How does an antibody grip a surface where greasy side chains lie right beside charged ones? It has to cover the nonpolar patch without stranding the neighbouring charges away from water or a partner. This site on a DUF982 domain-containing protein from Shinella poses that problem, with phenylalanine, leucine and methionine set among arginine and glutamate. All the structures and binding outcomes that follow come from computation, and none has been measured.

The target sequence is: MRVPVLVDWPASVIVNLDELGGPQIVGSTREAAFLLMQFWPTRRGQAFGEALRLCADALDAHVDPKVARRAFLKAAEEAGIVVRLH

The starting binder is an antibody Fv: VH: EVQLVQSGAEVKKPGESLKISCKGSGYTGSFNGIGWVRQMPGKGLEWMGIIKLDTSFTRYSPSFQGQVTISADKSITTAYLQWSSLKASDTAMYYCARFEFTISPTILHWGQGTLVTVSS VL: DIVMTQTPLSSPVTLGQPASISCRSSQSLDDLGGLSMLYWLQQRPGQPPRLLIYEISKRYSGVPDRFSGSGAGTDFTLKISRVEAEDVGVYYCMQLRKFIGTFGGGTKVEIK

Co-folded model of the target and the binder:
């Protein structure tokens, strides 16, 4: 059985999550959904709620993964955890 | 293929220290987390805690917090379980288990186990 | 901690007959996108545990299709459609939400 590659975003998003020891490189909707549900620094915020909904929709193939990536980036910006590489 | 290799069996006396290891090998993807599980003789499985090898993030089960130390050496993909002073009640089989986040975030693989015997 | 309550404690089964093992969690394990960290493990006598089912119902590679998992919320079931001699052992449910794992008490499957 072939192990699938779970990188479905054209570019990764890097977020700083202190509870996981620092920067996390996020390259897929599945990774994003997992971090949002289990390790996000707040459960409040419009962008956070939107990212949860759009990541779930993208995992169900109702939405393009790039839409989920954009929503995740907005949630990370809202939480102040985006890591930018020059 | 994917495998976890644990250090060999240990026979110890009460009061002695011990550090056992769990090394990941044979992987082509990211290595995410190693959990430790105790199984006392004739008993069920008990979760002790987990560590992410890349960040050293650790999280202990409440009944093991302060009782053991989980650590890692990310350069050799190895996690450790450590006691500063063993008790006879620490006699058990200890398993490591790997949670793979990036290949399939829900896949859980098991090591072969390390038997620790603590007797006077 | 999320408590996992497993029944029965022992399941003696005639070869070729089905077995059903129940697991109940003290809190809901529902997650968005079907990413529930609910596992079923098999431990044969004298061996380490091995993964059978992950994400409630997904069979791990190499696990025979006679094993199936189902459930949602707080109630989960492992079924063995036709028990074979090699299925003797102890079965555990396990959850790993937020990386704080807990196990059910185990169900011993044996041939009567």
């Amino acid at each position: 059985m072939r192990v699938p590659v779970l990188v479905d975003w054209p570019a990764s998003v890097i977020v700083n999550l202190d509870e996981l020891g620092g920067p996390q490189i996020v390259g897929s909707t599945r990774e994003a959904a997992f971090l949002l549900m289990q390790f996000w620094p707040t459960r409040r915020g419009q962008a956070f709620g939107e990212a949860l909904r759009l990541c779930a929709d993208a995992l169900d193939a109702h939405v393009d993964p790039k839409v989920a990536r954009r929503a995740f980036l907005k949630a990370a910006e809202e939480a102040g955890i985006v890591v930018r590489l020059h | 293929e994917v495998q976890l290799v644990q250090s060999g069996a240990e026979v110890k006396k009460p009061g002695e220290s011990l550090k056992i290891s769990c090394k990941g090998s044979g992987y082509t993807g990211s290595f995410n987390g190693i959990g430790w599980v105790r199984q006392m003789p004739g008993k069920g499985l008990e979760w002790m805690g987990i560590i992410k090898l890349d960040t050293s993030f650790t999280r202990y089960s409440p009944s093991f917090q302060g009782q053991v130390t989980i650590s890692a050496d990310k350069s050799i993909t190895t996690a450790y379980l450590q006691w500063s002073s063993l008790k006879a009640s620490d006699t058990a089989m200890y398993y490591c288990a790997r949670f793979e986040f990036t290949i399939s975030p829900t896949i859980l693989h098991w090591g072969q186990g390390t038997l620790v015997t603590v007797s006077s | 901690d999320i408590v996992m309550t497993q029944t029965p404690l022992s399941s003696p089964v005639t070869l070729g007959q089905p077995a059903s093992i129940s697991c109940r969690s003290s809190q809901s394990l529902d997650d968005l996108g079907g990413l529930s960290m609910l596992y079923w493990l098999q431990q044969r006598p004298g061996q380490p545990p091995r993964l059978l089912i992950y994400e409630i119902s997904k069979r791990y590679s190499g696990v025979p299709d006679r094993f199936s998992g189902s459930g949602a919320g707080t109630d989960f079931t492992l079924k063995i459609s036709r028990v074979e001699a090699e299925d003797v052992g102890v079965y555990y449910c396990m959850q790993l939400r937020k990386f704080i794992g807990t196990f059910g008490g185990g169900t011993k499957v044996e041939i009567k």

The prefixes H: and L: mark the binder's heavy and light chains, and residues without a prefix belong to the target. Numbering is sequential along each chain and follows no antibody scheme.

In the starting model, H:Phe101, L:Met37 and L:Phe99 gather around the target's Phe34. H:Arg59 forms a salt bridge with Glu19, and L:Glu55 forms another with Arg30. Each mutant is made from, and compared with, the best design so far, called the reference. Initially that is the starting binder.

Does leucine in place of H:Phe101, together with asparagine in place of L:Lys98, make the binder stick better? No, it makes predicted binding worse. In the reference, H:Phe101 in CDR-H3 rests on Phe34, while L:Lys98 in CDR-L3 lies against Gln38 and makes a backbone hydrogen bond to it. The mutant cannot be placed reliably on the target, so there are no new contacts to inspect, and this pair alone cannot tell us which substitution is responsible. The reference stays.

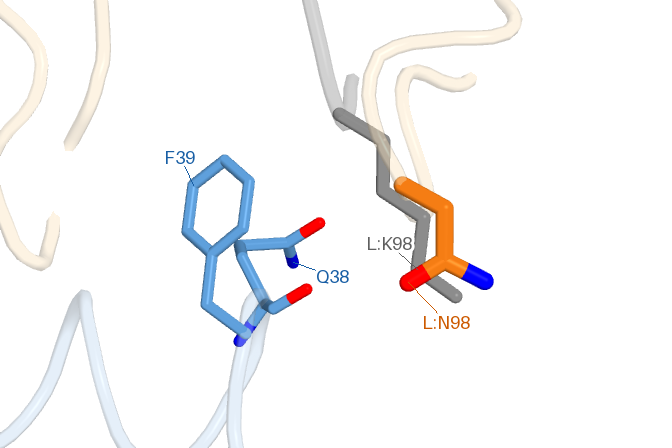
Asparagine in place of L:Lys98 near Gln38 and Phe39, with the old side chain in gray, the new one in orange and target residues in blue. Dashes in these pictures mark polar contacts in a single prediction; the text follows the consensus of the predictions, so the two can differ.

Is binding enhanced by leucine in place of H:Phe101 on its own? Yes, it is predicted to be enhanced. The leucine keeps the contact with Phe34 and also meets Glu31. A smaller, branched side chain may fit against this target helix more easily than a rigid ring does. This mutant becomes the reference, and it points to the asparagine as the likely source of trouble in the earlier pair.

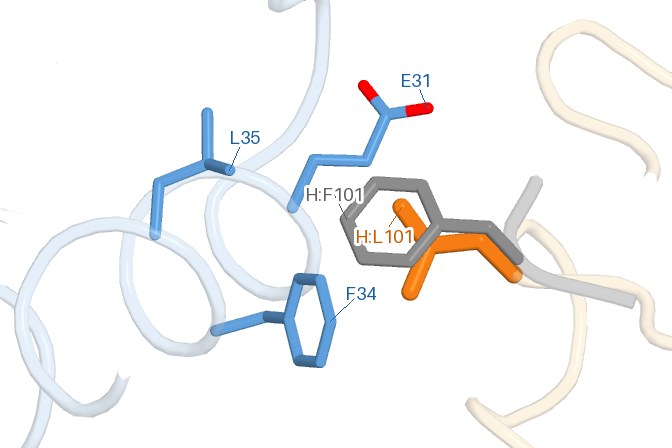
Leucine in place of H:Phe101, beside Glu31, Phe34 and Leu35.

What verdict would you give isoleucine in place of L:Lys98? Unfavourable; computed binding goes down. In the current reference, the lysine lies along both Gln38 and Phe39. Isoleucine preserves the backbone hydrogen bond and the contact with Gln38 but no longer reaches Phe39, and H:Leu101 loses Glu31. Isoleucine and asparagine are both shorter than lysine and lack its charge, so reach or charge may be what matters here. The lysine is kept.

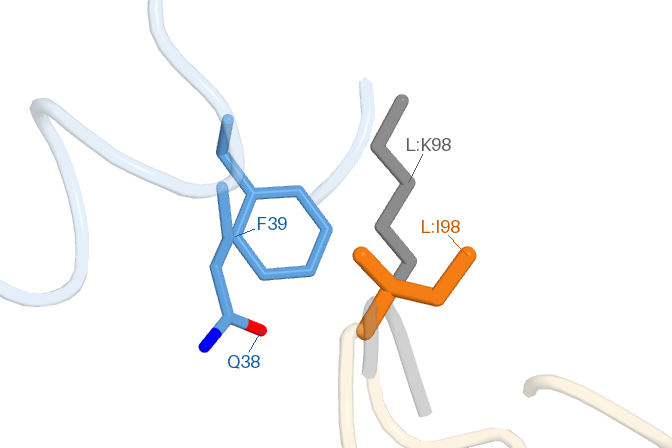
Isoleucine in place of L:Lys98, with Gln38 and Phe39.

Briefly, what does arginine in place of H:Phe57 do to binding? It impairs it severely, by prediction. The phenylalanine, in CDR-H2, covers Glu19, Leu20 and Gly21, whereas the mutant yields no trustworthy bound arrangement. An arginine near a glutamate can look attractive, but Glu19 already has a partner in H:Arg59. A plausible reading is that this stretch needs a flat nonpolar cover more than another positive charge. The reference is unchanged.

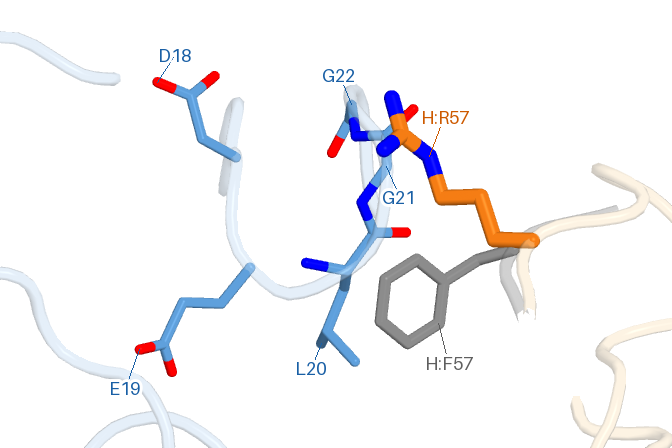
Arginine in place of H:Phe57, with the mutant laid onto the earlier design's pose beside the target stretch from Asp18 to Gly22.

If you tried proline in place of L:Asp30, what would you anticipate? The models give an improvement. Both residues only graze the target's Met37 from CDR-L1, so direct contact explains little. Elsewhere, L:Leu35 gains contact with Ala33 and Phe34, and L:Lys98 forms a salt bridge with Glu19, although H:Phe57 loses Gly21. Proline restricts the backbone and removes a negative charge, and either effect might help the loop settle against the target. It is carried forward.

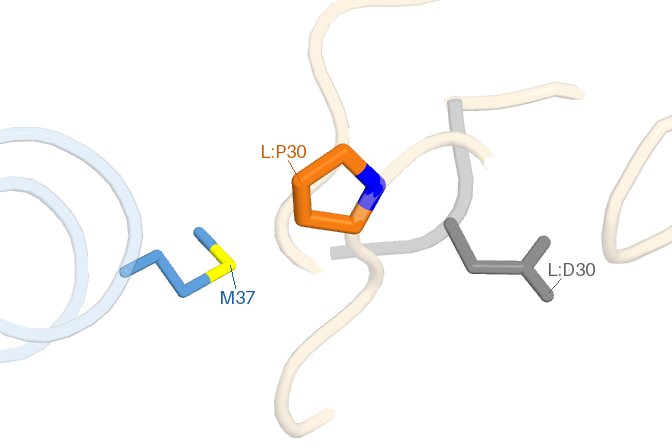
Proline in place of L:Asp30, near the target's Met37.

Would the binder hold on better with valine in place of L:Gly33 and tyrosine in place of L:Ser61? No, predicted binding becomes much worse. The glycine, in CDR-L1, sits at the very edge of contact with Ala56, Leu59 and Asp60. Valine presses against Ala56 and Leu59, but nearby L:Leu35 loses Phe34 and Met37. Position L:61, in CDR-L2, has no lasting contact with the target as either serine or tyrosine. Suspicion therefore falls on the valine, though the pair does not isolate it. Neither is kept.

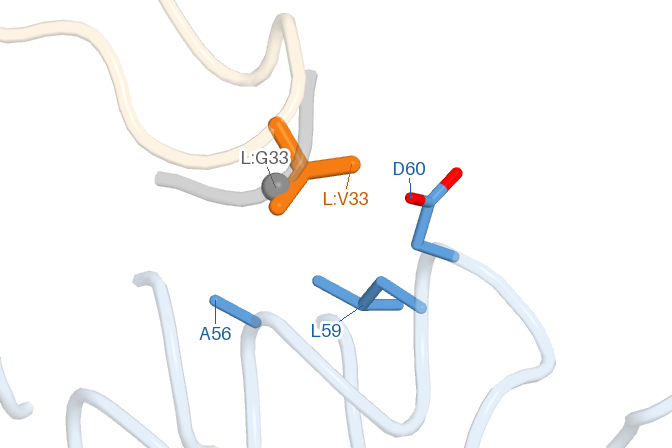
Valine in place of L:Gly33, facing Ala56, Leu59 and Asp60.

Does leucine in place of L:Gly33, with no other substitution, enhance binding? No, modelled binding is greatly diminished. Leucine meets Ala33, Leu52 and Ala56, yet L:Leu32 gives up Ala33 and L:Leu35 gives up Phe34. As with valine, the new side chain gains contacts while its neighbours lose them. This suggests that glycine's small size or backbone freedom lets the flanking leucines sit properly, and the reference retains it.

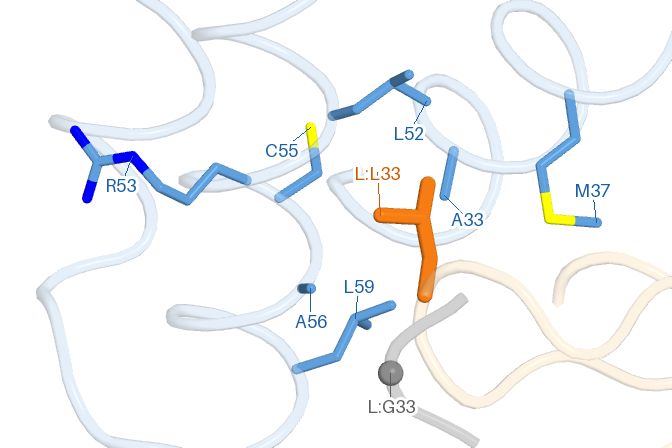
Leucine in place of L:Gly33, among target residues including Ala33, Leu52 and Ala56.

How would you judge glutamate in place of H:Pro105? Favourable; predicted binding goes up. The proline in CDR-H3 simply leans on Arg30, whereas the glutamate makes a backbone hydrogen bond to it. H:Leu101 also comes into contact with Arg30, while the salt bridge from L:Lys98 to Glu19 disappears. A negative charge should suit the surroundings of an arginine, but the glutamate shows no salt bridge, so the benefit may come as much from freeing the backbone. This mutant is the new reference.

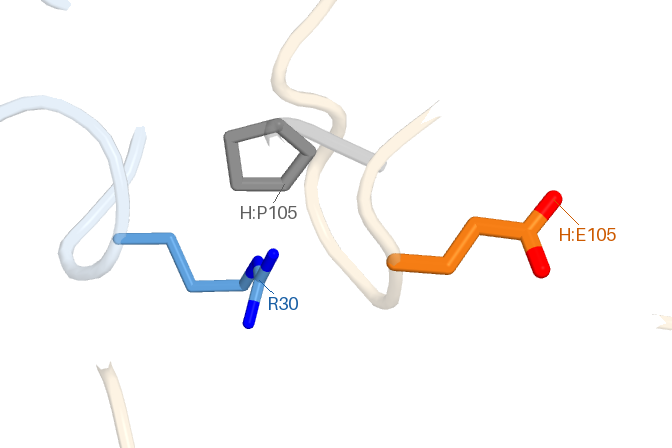
Glutamate in place of H:Pro105 near Arg30, with the old binder laid onto the new pose.

In short, how is binding affected by isoleucine in place of H:Phe31 plus glycine in place of H:Ile103? The pair improves it in the prediction. In CDR-H1, isoleucine touches Glu31, Phe34 and Leu35, just as phenylalanine does. In CDR-H3, the contact of H:Ile103 with Asp8 gives way to a glycine that merely brushes Val7, Ser28 and Arg30. H:Phe99 also loses Phe34. These contacts do not explain the gain, and neither substitution can take the credit alone. Both enter the reference.

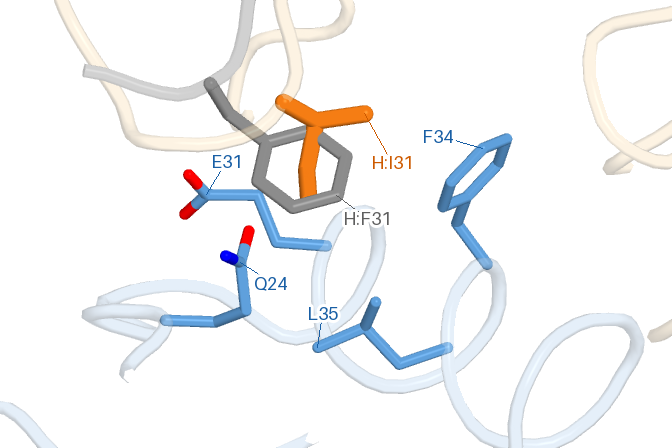
Isoleucine in place of H:Phe31, with Gln24, Glu31, Phe34 and Leu35.

What would you expect from tyrosine in place of H:Ser30? Essentially no change in computed binding. The serine, in CDR-H1, touches Ile25, hydrogen bonds to that residue's backbone, and makes a backbone hydrogen bond to Glu31. Tyrosine loses those bonds but lies against both residues. The broader surface of the ring may roughly repay the lost polar interactions. With nothing gained, serine stays.

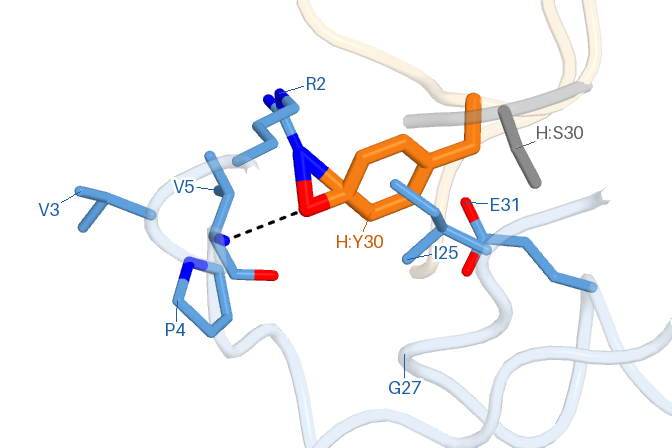
Tyrosine in place of H:Ser30, near Ile25, Gly27, Glu31 and the target segment from Arg2 to Val5.

In your view, does isoleucine in place of H:Thr102 tighten the binder's grip? No, it makes predicted binding far worse. The threonine, in CDR-H3, makes a backbone hydrogen bond to Arg30, while isoleucine has no consistent contact with the target. H:Gly103 picks up a backbone bond to Arg30, H:Phe57 reaches Gly21 and H:Phe99 reaches Phe34, but these evidently do not compensate. Since a side-chain swap removes a backbone bond, threonine may be helping to set the loop's shape. It remains in the reference.

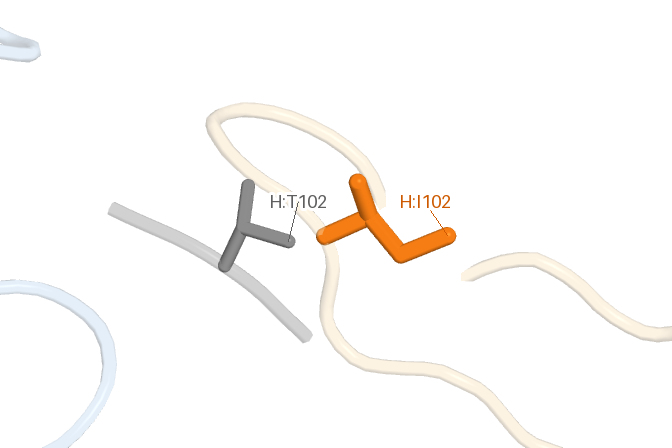
Isoleucine in place of H:Thr102, with no target residue close enough to be drawn.

Is binding enhanced by phenylalanine in place of H:Leu101 combined with glycine in place of L:Glu55? No, it is predicted to be diminished. The restored phenylalanine touches Glu31 and Phe34 but not Arg30, and the glycine removes the salt bridge from CDR-L2 to that same arginine. The binder shifts, gaining contacts at Leu20 and Gly21, while H:Ser30 loses its bond to Ile25 and H:Ile31 leaves Glu31 and Leu35. The earlier comparison at H:101 already favours leucine, so the cost of losing the salt bridge cannot be separated out. Both substitutions are dropped.

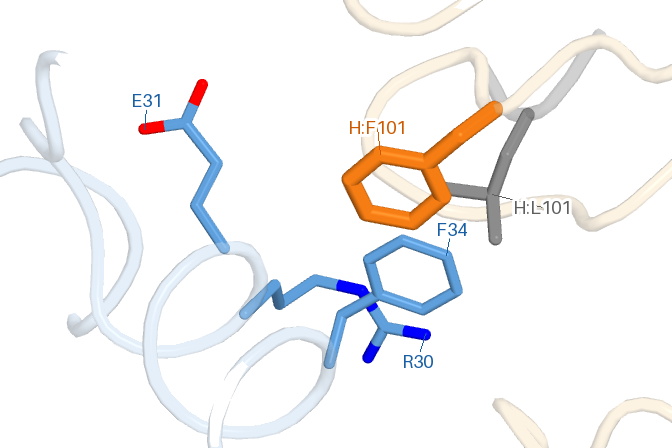
Phenylalanine in place of H:Leu101 beside Arg30, Glu31 and Phe34, with the old binder laid onto the new pose.

What is your verdict on leucine in place of H:Lys52? Strongly unfavourable; modelled binding falls a long way. The lysine, in CDR-H2, hydrogen bonds to Gln24. Leucine's side chain cannot do so and settles against Leu20. Some contacts appear elsewhere, including H:Phe99 with Phe34, but H:Ser30 loses its bond to Ile25, H:Ile31 loses Glu31 and H:Leu101 loses Arg30. The lysine's polar tip may help align the heavy-chain loops in a way that a greasy contact cannot. The reference stands.

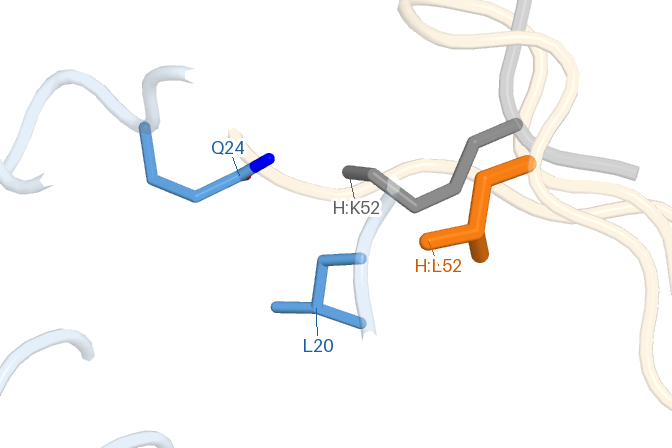
Leucine in place of H:Lys52, with Leu20 and Gln24.

What does phenylalanine in place of L:Gly33 do to binding? Impairs it, the models say. Where glycine hardly meets the target, the ring rests on Arg53 and Ala56. Across the interface, H:Ile31 and H:Gly103 gain backbone hydrogen bonds, but H:Glu105 and H:Thr106 lose their bonds to Arg30, and H:Thr55 no longer lies against Gly21. The penalty is milder than with leucine, so it does not simply track size. More likely, any of these side chains disturbs a seating that glycine allows. Glycine stays.

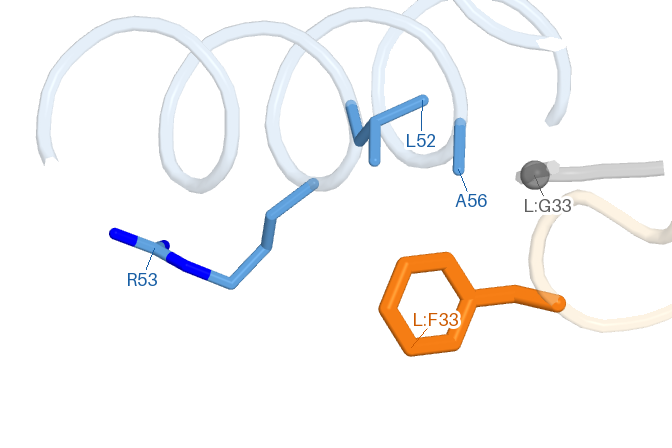
Phenylalanine in place of L:Gly33 near Leu52, Arg53 and Ala56, with the old binder laid onto the new pose.

If you put threonine in place of L:Met37, what outcome would you anticipate? Essentially no change in predicted binding. Either side chain reaches Phe34 from CDR-L1, and the mutant adds contacts from H:Phe99 to Phe34 and from L:Pro30 to the target's Met37 without a clear benefit. The position seems to tolerate a smaller, more polar residue that still meets the ring. The reference keeps methionine.

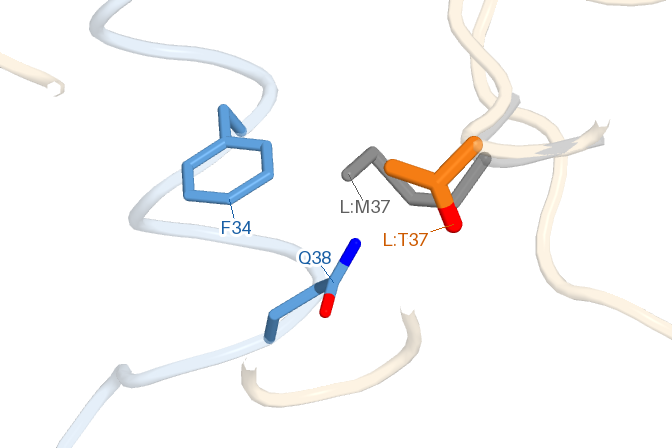
Threonine in place of L:Met37, beside Phe34 and Gln38.

The best design overall thus carries isoleucine in place of H:Phe31, leucine in place of H:Phe101, glycine in place of H:Ile103, glutamate in place of H:Pro105 and proline in place of L:Asp30. It is predicted to bind far better than the starting binder, and its interface is modelled with confidence.

Its sequence is: VH: EVQLVQSGAEVKKPGESLKISCKGSGYTGSINGIGWVRQMPGKGLEWMGIIKLDTSFTRYSPSFQGQVTISADKSITTAYLQWSSLKASDTAMYYCARFELTGSETILHWGQGTLVTVSS VL: DIVMTQTPLSSPVTLGQPASISCRSSQSLPDLGGLSMLYWLQQRPGQPPRLLIYEISKRYSGVPDRFSGSGAGTDFTLKISRVEAEDVGVYYCMQLRKFIGTFGGGTKVEIK

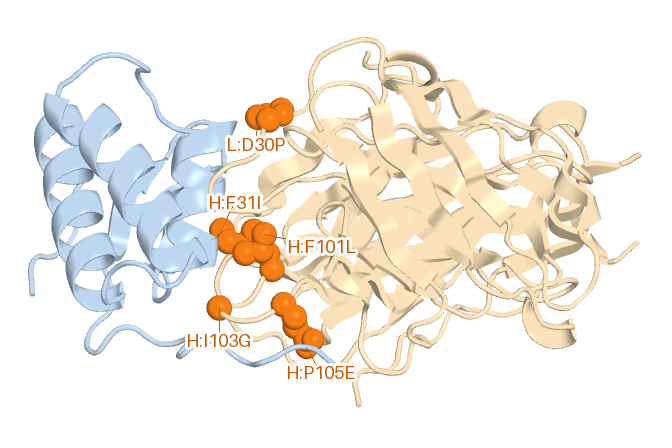
The whole final complex, with the target in pale blue, the binder in pale orange and the side chains that differ from the start as orange spheres.

What, then, does this target want from a binder? The predictions favour a nonpolar cluster around Phe34, supplied by H:Ile31, H:Leu101, L:Leu35, L:Met37 and L:Phe99, with L:Leu32 extending the cover towards Leu52 and Ala56. Leucine does better than phenylalanine at H:101, while L:37 also accepts threonine. Within CDR-L1, they favour proline at L:30 and glycine at L:33, apparently for the way these position the neighbouring leucines. Isoleucine at H:31 and glycine at H:103 are supported only as a pair.

Around that cluster, the predictions favour polar partners for polar residues. Arg30 is held by hydrogen bonds with H:Thr102, H:Glu105 and H:Thr106 and by a salt bridge with L:Glu55. Gln24 pairs with H:Lys52, Glu19 pairs with H:Arg59 beside the aromatic cover of H:Phe57, and the long L:Lys98 spans Gln38 and Phe39. The models argue against bulky side chains at L:33, arginine at H:57, and greasy replacements for H:Lys52, H:Thr102 or L:Lys98. They also caution against judging a substitution by its own new contacts, since these can come at the expense of others across the interface.